Researcher: The target is a GFA family protein from Vibrio rumoiensis: MIQAQCHCGNIKLQLPKLTDTMTCCNCSICARYAALWGYYLQPEIEISVGEYGSRQYCRGDREILFHCCNQCGCVTHYSAIDVSPTSRVAVNYRMLEPQLIKELAIRYFDGANTFKVVEKVQFTGLL

The starting binder is a nanobody: EVQLVESGGGLVQAGGSLRLSCVASGISISGEILAWYRQPPGNERDWVATISDVGPYYADSVKGRFTVSRDNAKNTLYLQMNSLEPEDTATYYCWDYNDEIWGQGTLVTVSS

Structure prediction before any mutation:
């Protein structure tokens, strides 16, 4: 199991393994979060929220919720509003230790316009 | 361009078996989350099975009868369907969670 967490440790995520790539989406909210998404199914990961709680932000057509820590403000993941065994959870890979994601490829996804992957590049650590 | 193409559908008698294939191009399926959905005539698209690096997941209606698998070397997702029933009649689609793309579908008709 691999652990990710927000900066203060209030939100912790247990991941079964690293994904082969992580996704950088250019839509307005993802760009502002500067997030690198690793995708899982909801039953594959375990999420704990500590005493400070979390806040959710529903964006777009209200299909997904972005979760952030009430103490340190990190955006840790997004989830489906209606959670099911088929629901995708996107973990913000910036919540992992930088050394763990150092060599993952980034998929650049054009969520603002085409809804297609437009480029794949090696992560250099400068994002 | 990423594409998913299903094949292997057809007409089969109740109690029979079919294996569907979904060939991916433009991506490697290694590490992707892939699924089968089906759309019965006149109905909405229903989830059938999903496979990730962690394991397979099945809808209750197909557990024990259907097996999802993949062959990374052939870049292909499979659905082995056994003990088919008339209610399994549908167009079957593959779905890639990571790229958010559907295949074109393959029709399965199960006769009594």
């Amino acid at each position: 199991m691999i652990q990710a967490q927000c900066h203060c440790g209030n939100i912790k995520l247990q991941l079964p393994k690293l994904t082969d790539t992580m996704t950088c989406c250019n839509c307005s909210i993802c760009a502002r979060y500067a997030a690198l998404w690793g995708y899982y199914l909801q039953p594959e990961i375990e999420i704990s929220v500590g005493e400070y709680g979390s806040r959710q932000y529903c964006r777009g057509d209200r299909e997904i919720l972005f979760h952030c820590c009430n103490q340190c403000g990190c955006v840790t993941h997004y989830s489906a509003i209606d959670v099911s065994p088929t629901s995708r959870v996107a973990v913000n890979y910036r919540m992992l230790e930088p050394q763990l994601i150092k060599e993952l490829a980034i998929r650049y996804f054009d969520g603002a316009n085409t809804f297609k992957v437009v480029e794949k590049v090696q992560f250099t650590g400068l994002l | 361009e990423v594409q998913l193409v299903e094949s292997g559908g057809g007409l089969v008698q109740a109690g029979g078996s079919l294996r569907l294939s979904c060939v991916a191009s433009g991506i490697s399926i290694s590490g992707e989350i892939l699924a089968w959905y089906r759309q019965p005539p006149g109905n909405e698209r229903d989830w059938v099975a999903t496979i990730s690096d962690v394991g397979p997941y099945y809808a209750d209606s197909v557990k024990g009868r259907f097996t999802v698998s993949r062959d990374n070397a052939k870049n292909t997702l499979y659905l082995q369907m056994n003990s088919l029933e008339p209610e399994d009649t549908a167009t079957y689609y593959c779905w890639d969670y990571n790229d958010e793309i559907w295949g074109q579908g393959t029709l399965v008709t199960v006769s009594s």

Where does it sit?

Modeller: On a face built from the target's strand residues Y39, Y40, L41, R88 and R107, with helical E44 and loop residues P16, K17 and T86. Numbering runs sequentially along each chain, not by an antibody scheme. All structures and binding effects here are computed, and none is measured. Each trial is compared with the incumbent, the best design so far.

Researcher: The binder's N98, in CDR3, rests on the target's Y39, and its backbone hydrogen-bonds to R107. Would N98->D make the binder better?

Modeller: Probably not; it looks worse. D98 forms salt bridges with the target's R88 and R107, but the binder's D99 and E100 lose theirs. The added acid may simply compete with its neighbours.

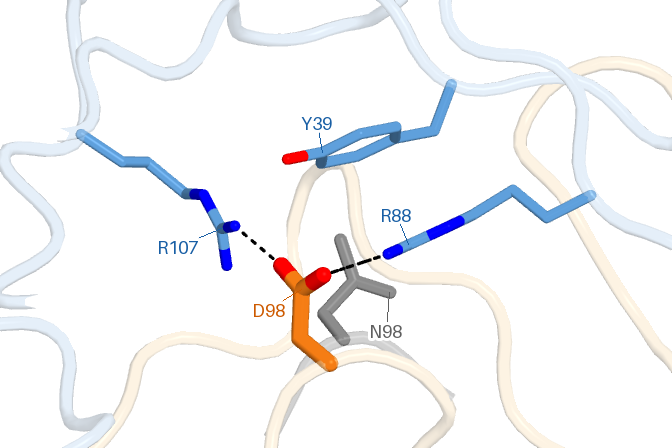
N98->D near the target's Y39, R88 and R107, with the old side chain gray, the new one orange and target residues blue. In every panel, a dashed line is a polar contact in that particular model; a bond that most other predictions lack is treated as absent in the text.

Researcher: Also in CDR3, Y97 touches the target's L41 and T86 and hydrogen-bonds to T86 and R88, while E100 pairs with R88. How does Y97->M with E100->N change binding?

Modeller: It leaves predicted binding about as is, so the incumbent stays. M97 gives up T86, lies against L41 and R88, and keeps the backbone bond to R88. N100 has no lasting contact. The substitutions could be neutral or could cancel.

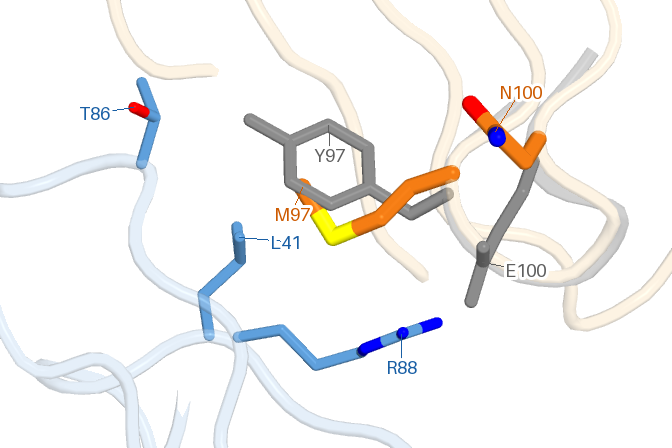
Y97->M and E100->N, with the target's L41, T86 and R88.

Researcher: Is binding enhanced by E100->N alone, at that partner of R88?

Modeller: No, it is predicted to be diminished. The salt bridge to R88 goes, although the binder's E32 picks up R107. The charge probably matters, which suggests M97 was compensating in the paired trial.

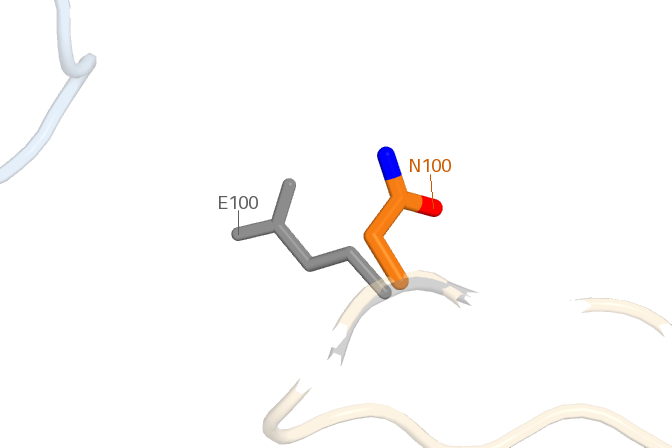
E100->N, with no target residue close enough to be drawn.

Researcher: E32, in CDR1, has no steady contact in the incumbent. If E32->D went in with N98->D, beside the target's Y39 and R107, would the complex be more or less stable?

Modeller: Far less stable, by prediction, with no reliable placement of the binder. N98->D already hurts alone. Shortening E32 may add to that, but there are no trustworthy contacts to show how.

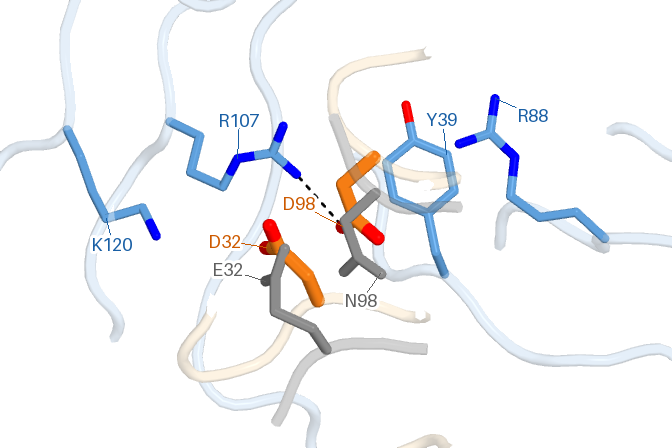
E32->D and N98->D, with the target's Y39, R88, R107 and K120.

Researcher: Does N98->A, at that same contact with Y39 and R107, compromise recognition?

Modeller: Yes, predicted recognition is compromised. A98 still touches Y39, but the backbone bond to R107 disappears. Asparagine may help hold the loop in a suitable shape.

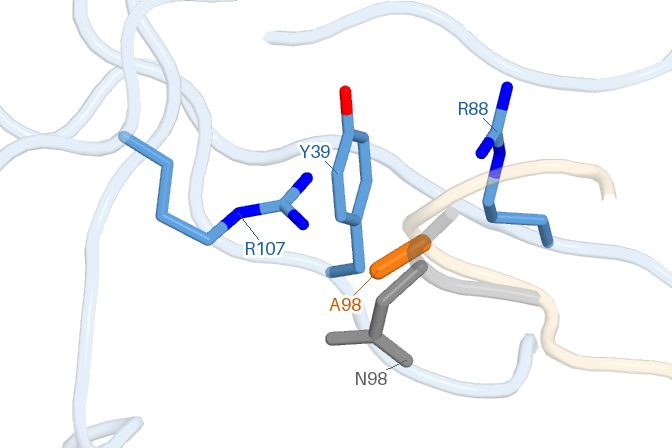
N98->A, with the target's Y39, R88 and R107.

Researcher: In CDR2, Y57 lies against the target's L41 and E44 and hydrogen-bonds to E44. Would Y57->L make the binder better?

Modeller: Probably not; it looks far worse, and the binding pose becomes uncertain. Leucine has neither the broad ring nor the hydroxyl, so it likely cannot cover L41 and satisfy E44 together.

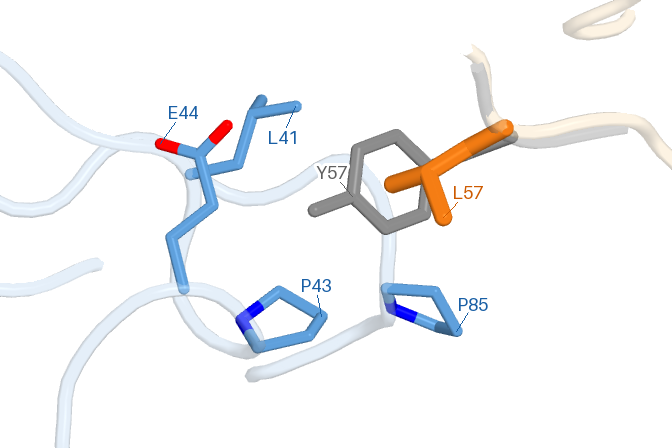
Y57->L, with the target's L41, P43, E44 and P85.

Researcher: V54, in the same loop, nestles against the target's P16 and E44. How does V54->D change binding?

Modeller: It severely erodes predicted binding, leaving no dependable pose. A carboxylate replacing a small hydrophobic group beside E44 would plausibly be repelled and costly to bury.

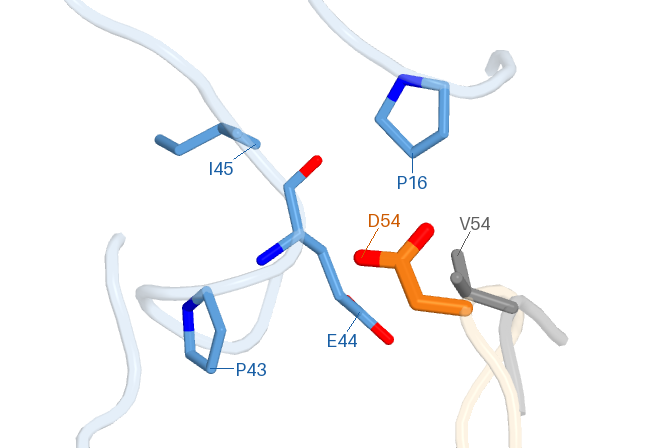
V54->D, with the target's P16, P43, E44 and I45.

Researcher: Its neighbour D53 touches the target's K17 and forms a salt bridge with it. Is binding enhanced by D53->V?

Modeller: No, it is essentially unaltered in the prediction, and the incumbent stays. V53 still leans on K17. The charge pair seems to be worth little, or contact with the lysine's carbon chain makes up for it.

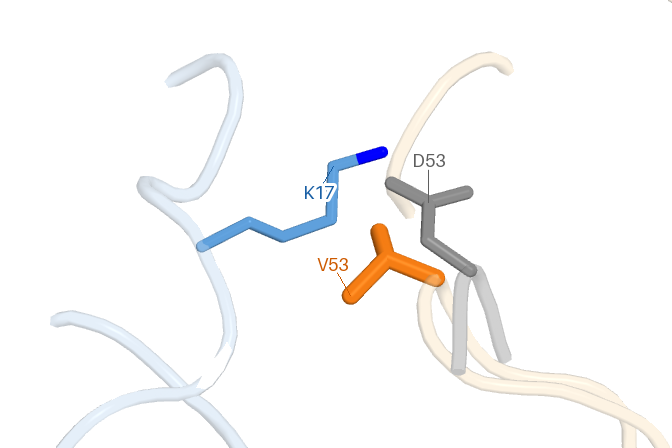
D53->V, with the target's K17.

Researcher: With V54->H, at the contact with P16 and E44, would the complex be more or less stable?

Modeller: The expectation is far less stable, and no convincing pose emerges. Histidine is not acidic, so repulsion cannot explain both failures here. The spot probably prefers something compact and nonpolar.

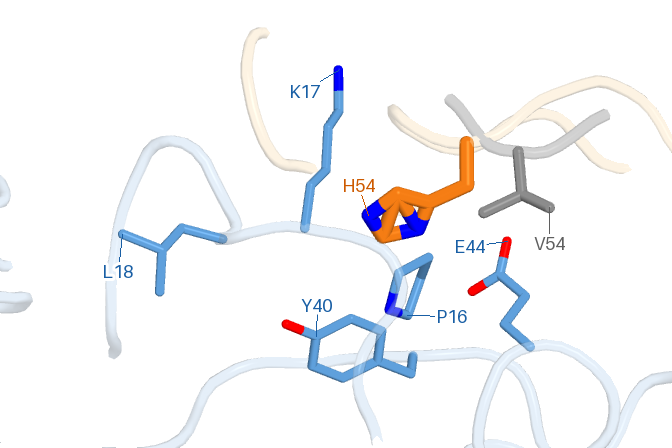
V54->H, with the target's P16, K17, L18, Y40 and E44.

Researcher: Does E100->G, at the salt bridge with R88, compromise recognition?

Modeller: Yes, in the prediction it does. G100 makes no lasting contact, and the binder's E32 again reaches R107 without rescuing it. Glycine and asparagine both lack the charge, the likely common cause.

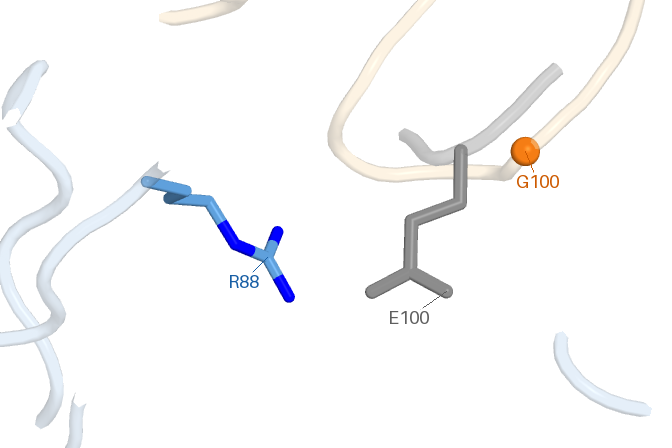
E100->G, with the target's R88.

Researcher: Would N98->F, where asparagine meets Y39 and R107, make the binder better?

Modeller: Probably not; it looks worse. The ring reaches the target's T23, Y39 and F109, and the binder's E32 and D53 find new polar contacts. But position 98 loses its backbone bond to R107, and D99 its salt bridge. Extra surface apparently does not repay that rearrangement.

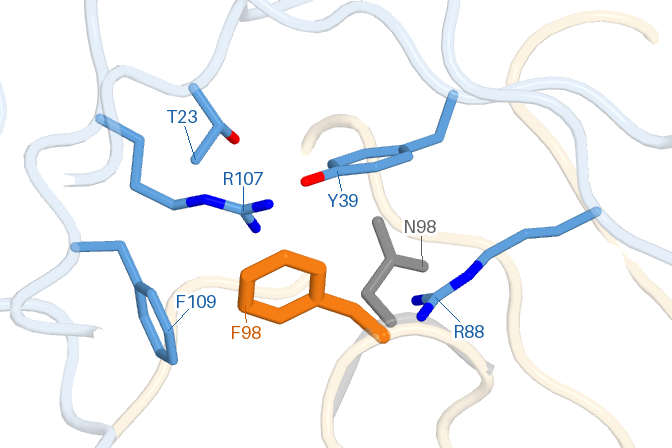
N98->F, with the target's T23, Y39, R88, R107 and F109.

Researcher: How does Y97->M alone change binding, where tyrosine meets L41, T86 and R88?

Modeller: It boosts predicted binding and becomes the incumbent. M97 drops T86 but fits against L41 and R88, keeping the backbone bond. Elsewhere, the binder's E32 pairs with R107, Y57 reaches P43 and D99 reaches V117. A flexible hydrophobic chain may let the whole face settle better.

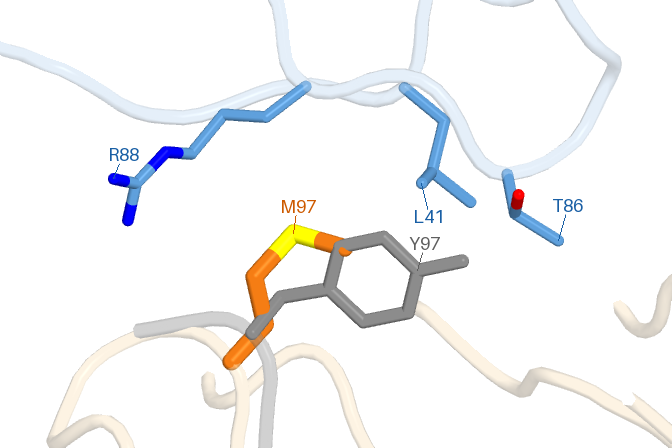
Y97->M, with the target's L41, T86 and R88.

Researcher: In this incumbent, Y57 touches the target's L41 and P43 and hydrogen-bonds to E44, while E100 pairs with R88 and touches F109. Is binding enhanced by Y57->V with E100->W?

Modeller: No, it is predicted to be greatly diminished, with no credible pose. Both positions have already suffered from substitution, so the blame cannot be assigned to either alone.

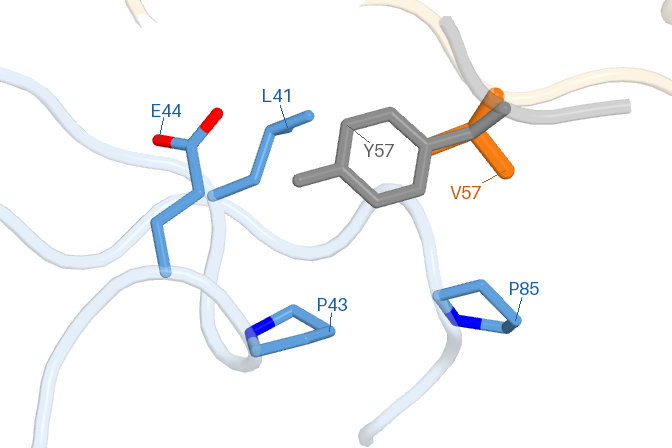
Y57->V, with the target's L41, P43, E44 and P85.

Researcher: N98 now touches only Y39. If N98->D went in alongside M97, would the complex be more or less stable?

Modeller: Less stable, as modelled. D98 gains a backbone bond and a salt bridge to R107, but the binder's E32 loses R107, I33 loses Y39 and D99 loses V117. Again, an acid here seems to displace existing contacts.

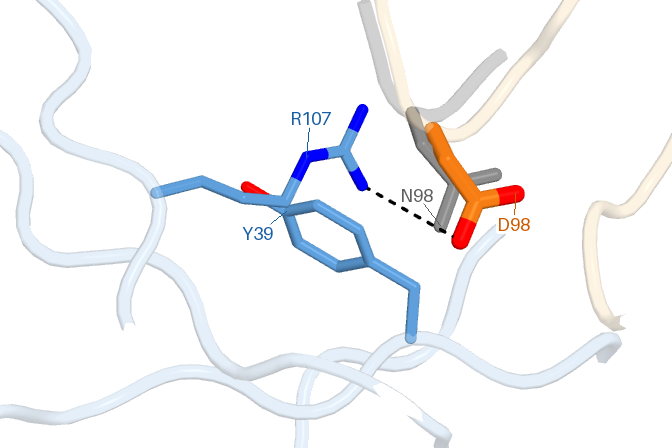
N98->D, with the target's Y39 and R107.

Researcher: S30, in CDR1, only grazes the target's D20. Does S30->Y compromise recognition?

Modeller: Yes, predicted recognition is badly compromised. Y30 lies on D20 and T21, and its backbone bonds to K120. CDR2 makes new contacts around K17 and D20, but the binder's D53 loses its salt bridge, Y57 loses P43 and D99 loses V117. The bulky ring may push the binder out of position.

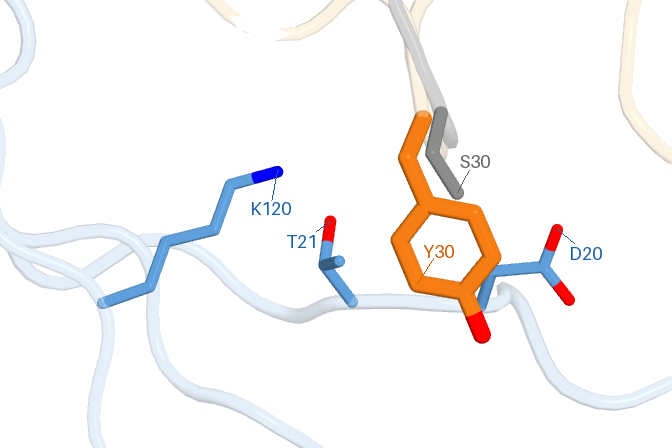
S30->Y, with the target's D20, T21 and K120.

Researcher: D99, in CDR3, pairs with the target's R107 and touches V117. Would D99->Q make the binder better?

Modeller: Probably not; it looks far worse. Q99 merely brushes R107, F109 and V117, and the binder's D53, Y57 and E100 each lose contacts too. The negative charge likely anchors this loop to R107.

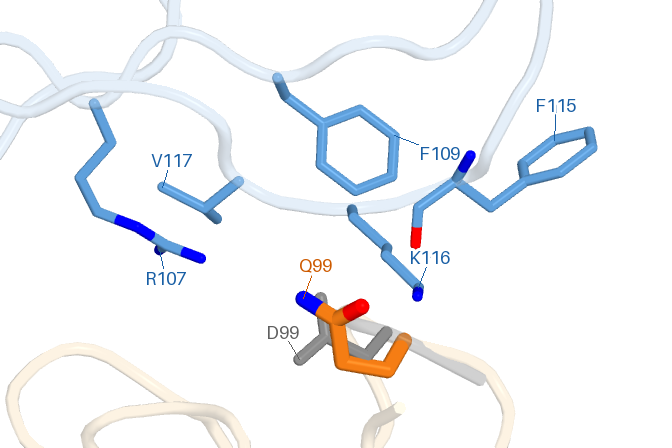
D99->Q, with the target's R107, F109, F115, K116 and V117.

Researcher: T50, in CDR2, sits against the target's L41. How does T50->L change binding?

Modeller: It sharply erodes predicted binding. L50 keeps L41 and adds T86, while the binder's Y57 loses P43. Crowding is possible, but such modest contact changes do not explain so large a drop.

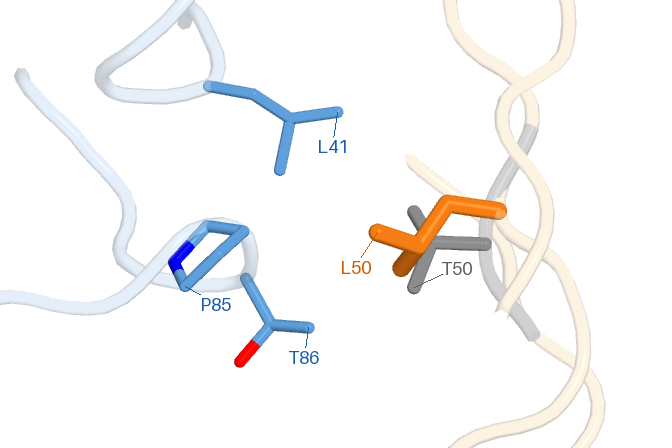
T50->L, with the target's L41, P85 and T86.

Researcher: E32 forms a salt bridge with the target's R107 in the incumbent. Is binding enhanced by E32->R?

Modeller: No, it is expected to be much diminished. R32 puts a positive charge near R107, and the binder's Y57 and E100 lose P43 and F109 respectively. Attraction has presumably become repulsion.

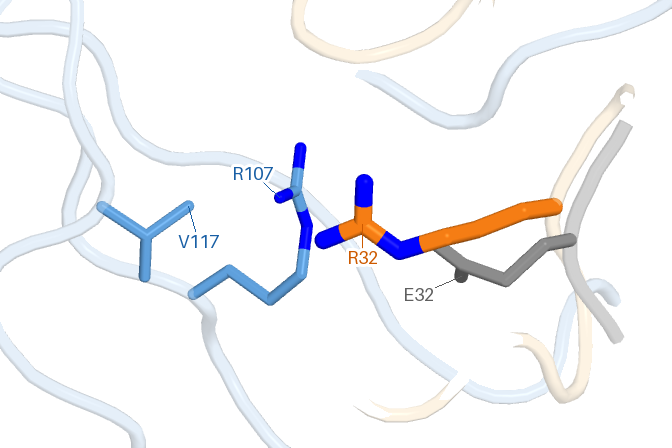
E32->R, with the target's R107 and V117.

Researcher: I27, in CDR1, hardly reaches the target's K120, and D99 meets R107 and V117. With I27->N and D99->E, would the complex be more or less stable?

Modeller: More stable, by prediction, so this becomes the incumbent. N27 hydrogen-bonds to K120. E99 keeps the salt bridge and the V117 contact, and its longer chain also lies along R107. Either could help, and no trial separates them.

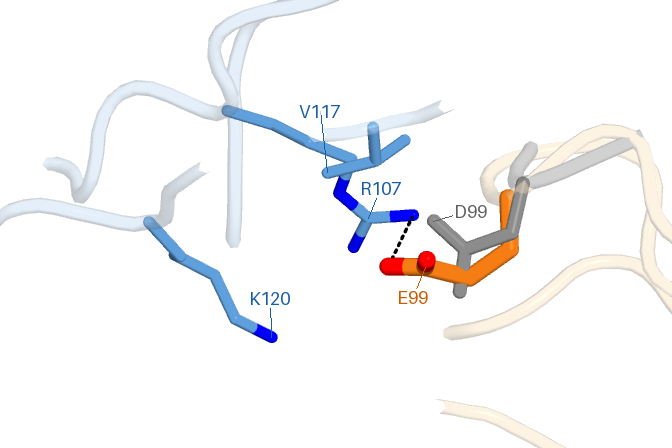
D99->E, with the target's R107, V117 and K120.

Researcher: Which design is best overall?

Modeller: The one carrying I27->N, Y97->M and D99->E. It is predicted to be far better than the start, with a confidently modelled interface.

Its sequence is: EVQLVESGGGLVQAGGSLRLSCVASGNSISGEILAWYRQPPGNERDWVATISDVGPYYADSVKGRFTVSRDNAKNTLYLQMNSLEPEDTATYYCWDMNEEIWGQGTLVTVSS

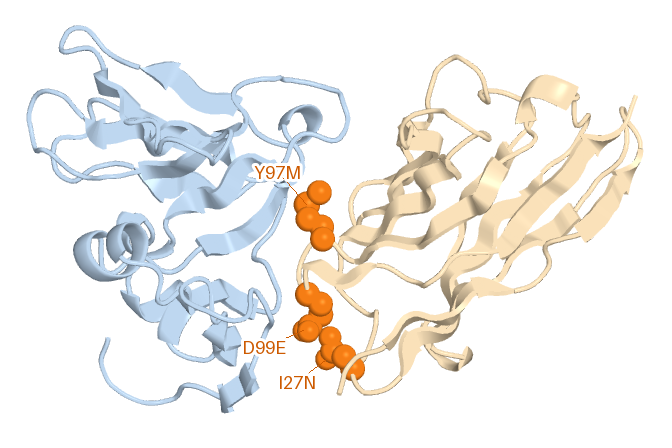
The final complex, with the target pale blue, the binder pale orange and side chains that differ from the start as orange spheres.

Researcher: What does this target want from a binder?

Modeller: The predictions favor a snug fit over the target's Y39 to L41, supplied by the binder's I33, T50, Y57 and M97, with methionine preferred to tyrosine at 97. Around the target's E44, they favor tyrosine at 57 and compact, nonpolar valine at 54, with S52 adding a hydrogen bond. They favor acids at 32 and 99 for the target's R107, and at 100 for R88, while 98 does best as neutral asparagine. A polar residue at 27 may suit K120, and 53 tolerates losing its charge.

They disfavor extra bulk at 30 or 50, polar replacements at 54, a positive charge facing R107, and neutralizing 99 or 100. New contacts also appear to be a poor bargain when they displace those already holding the interface.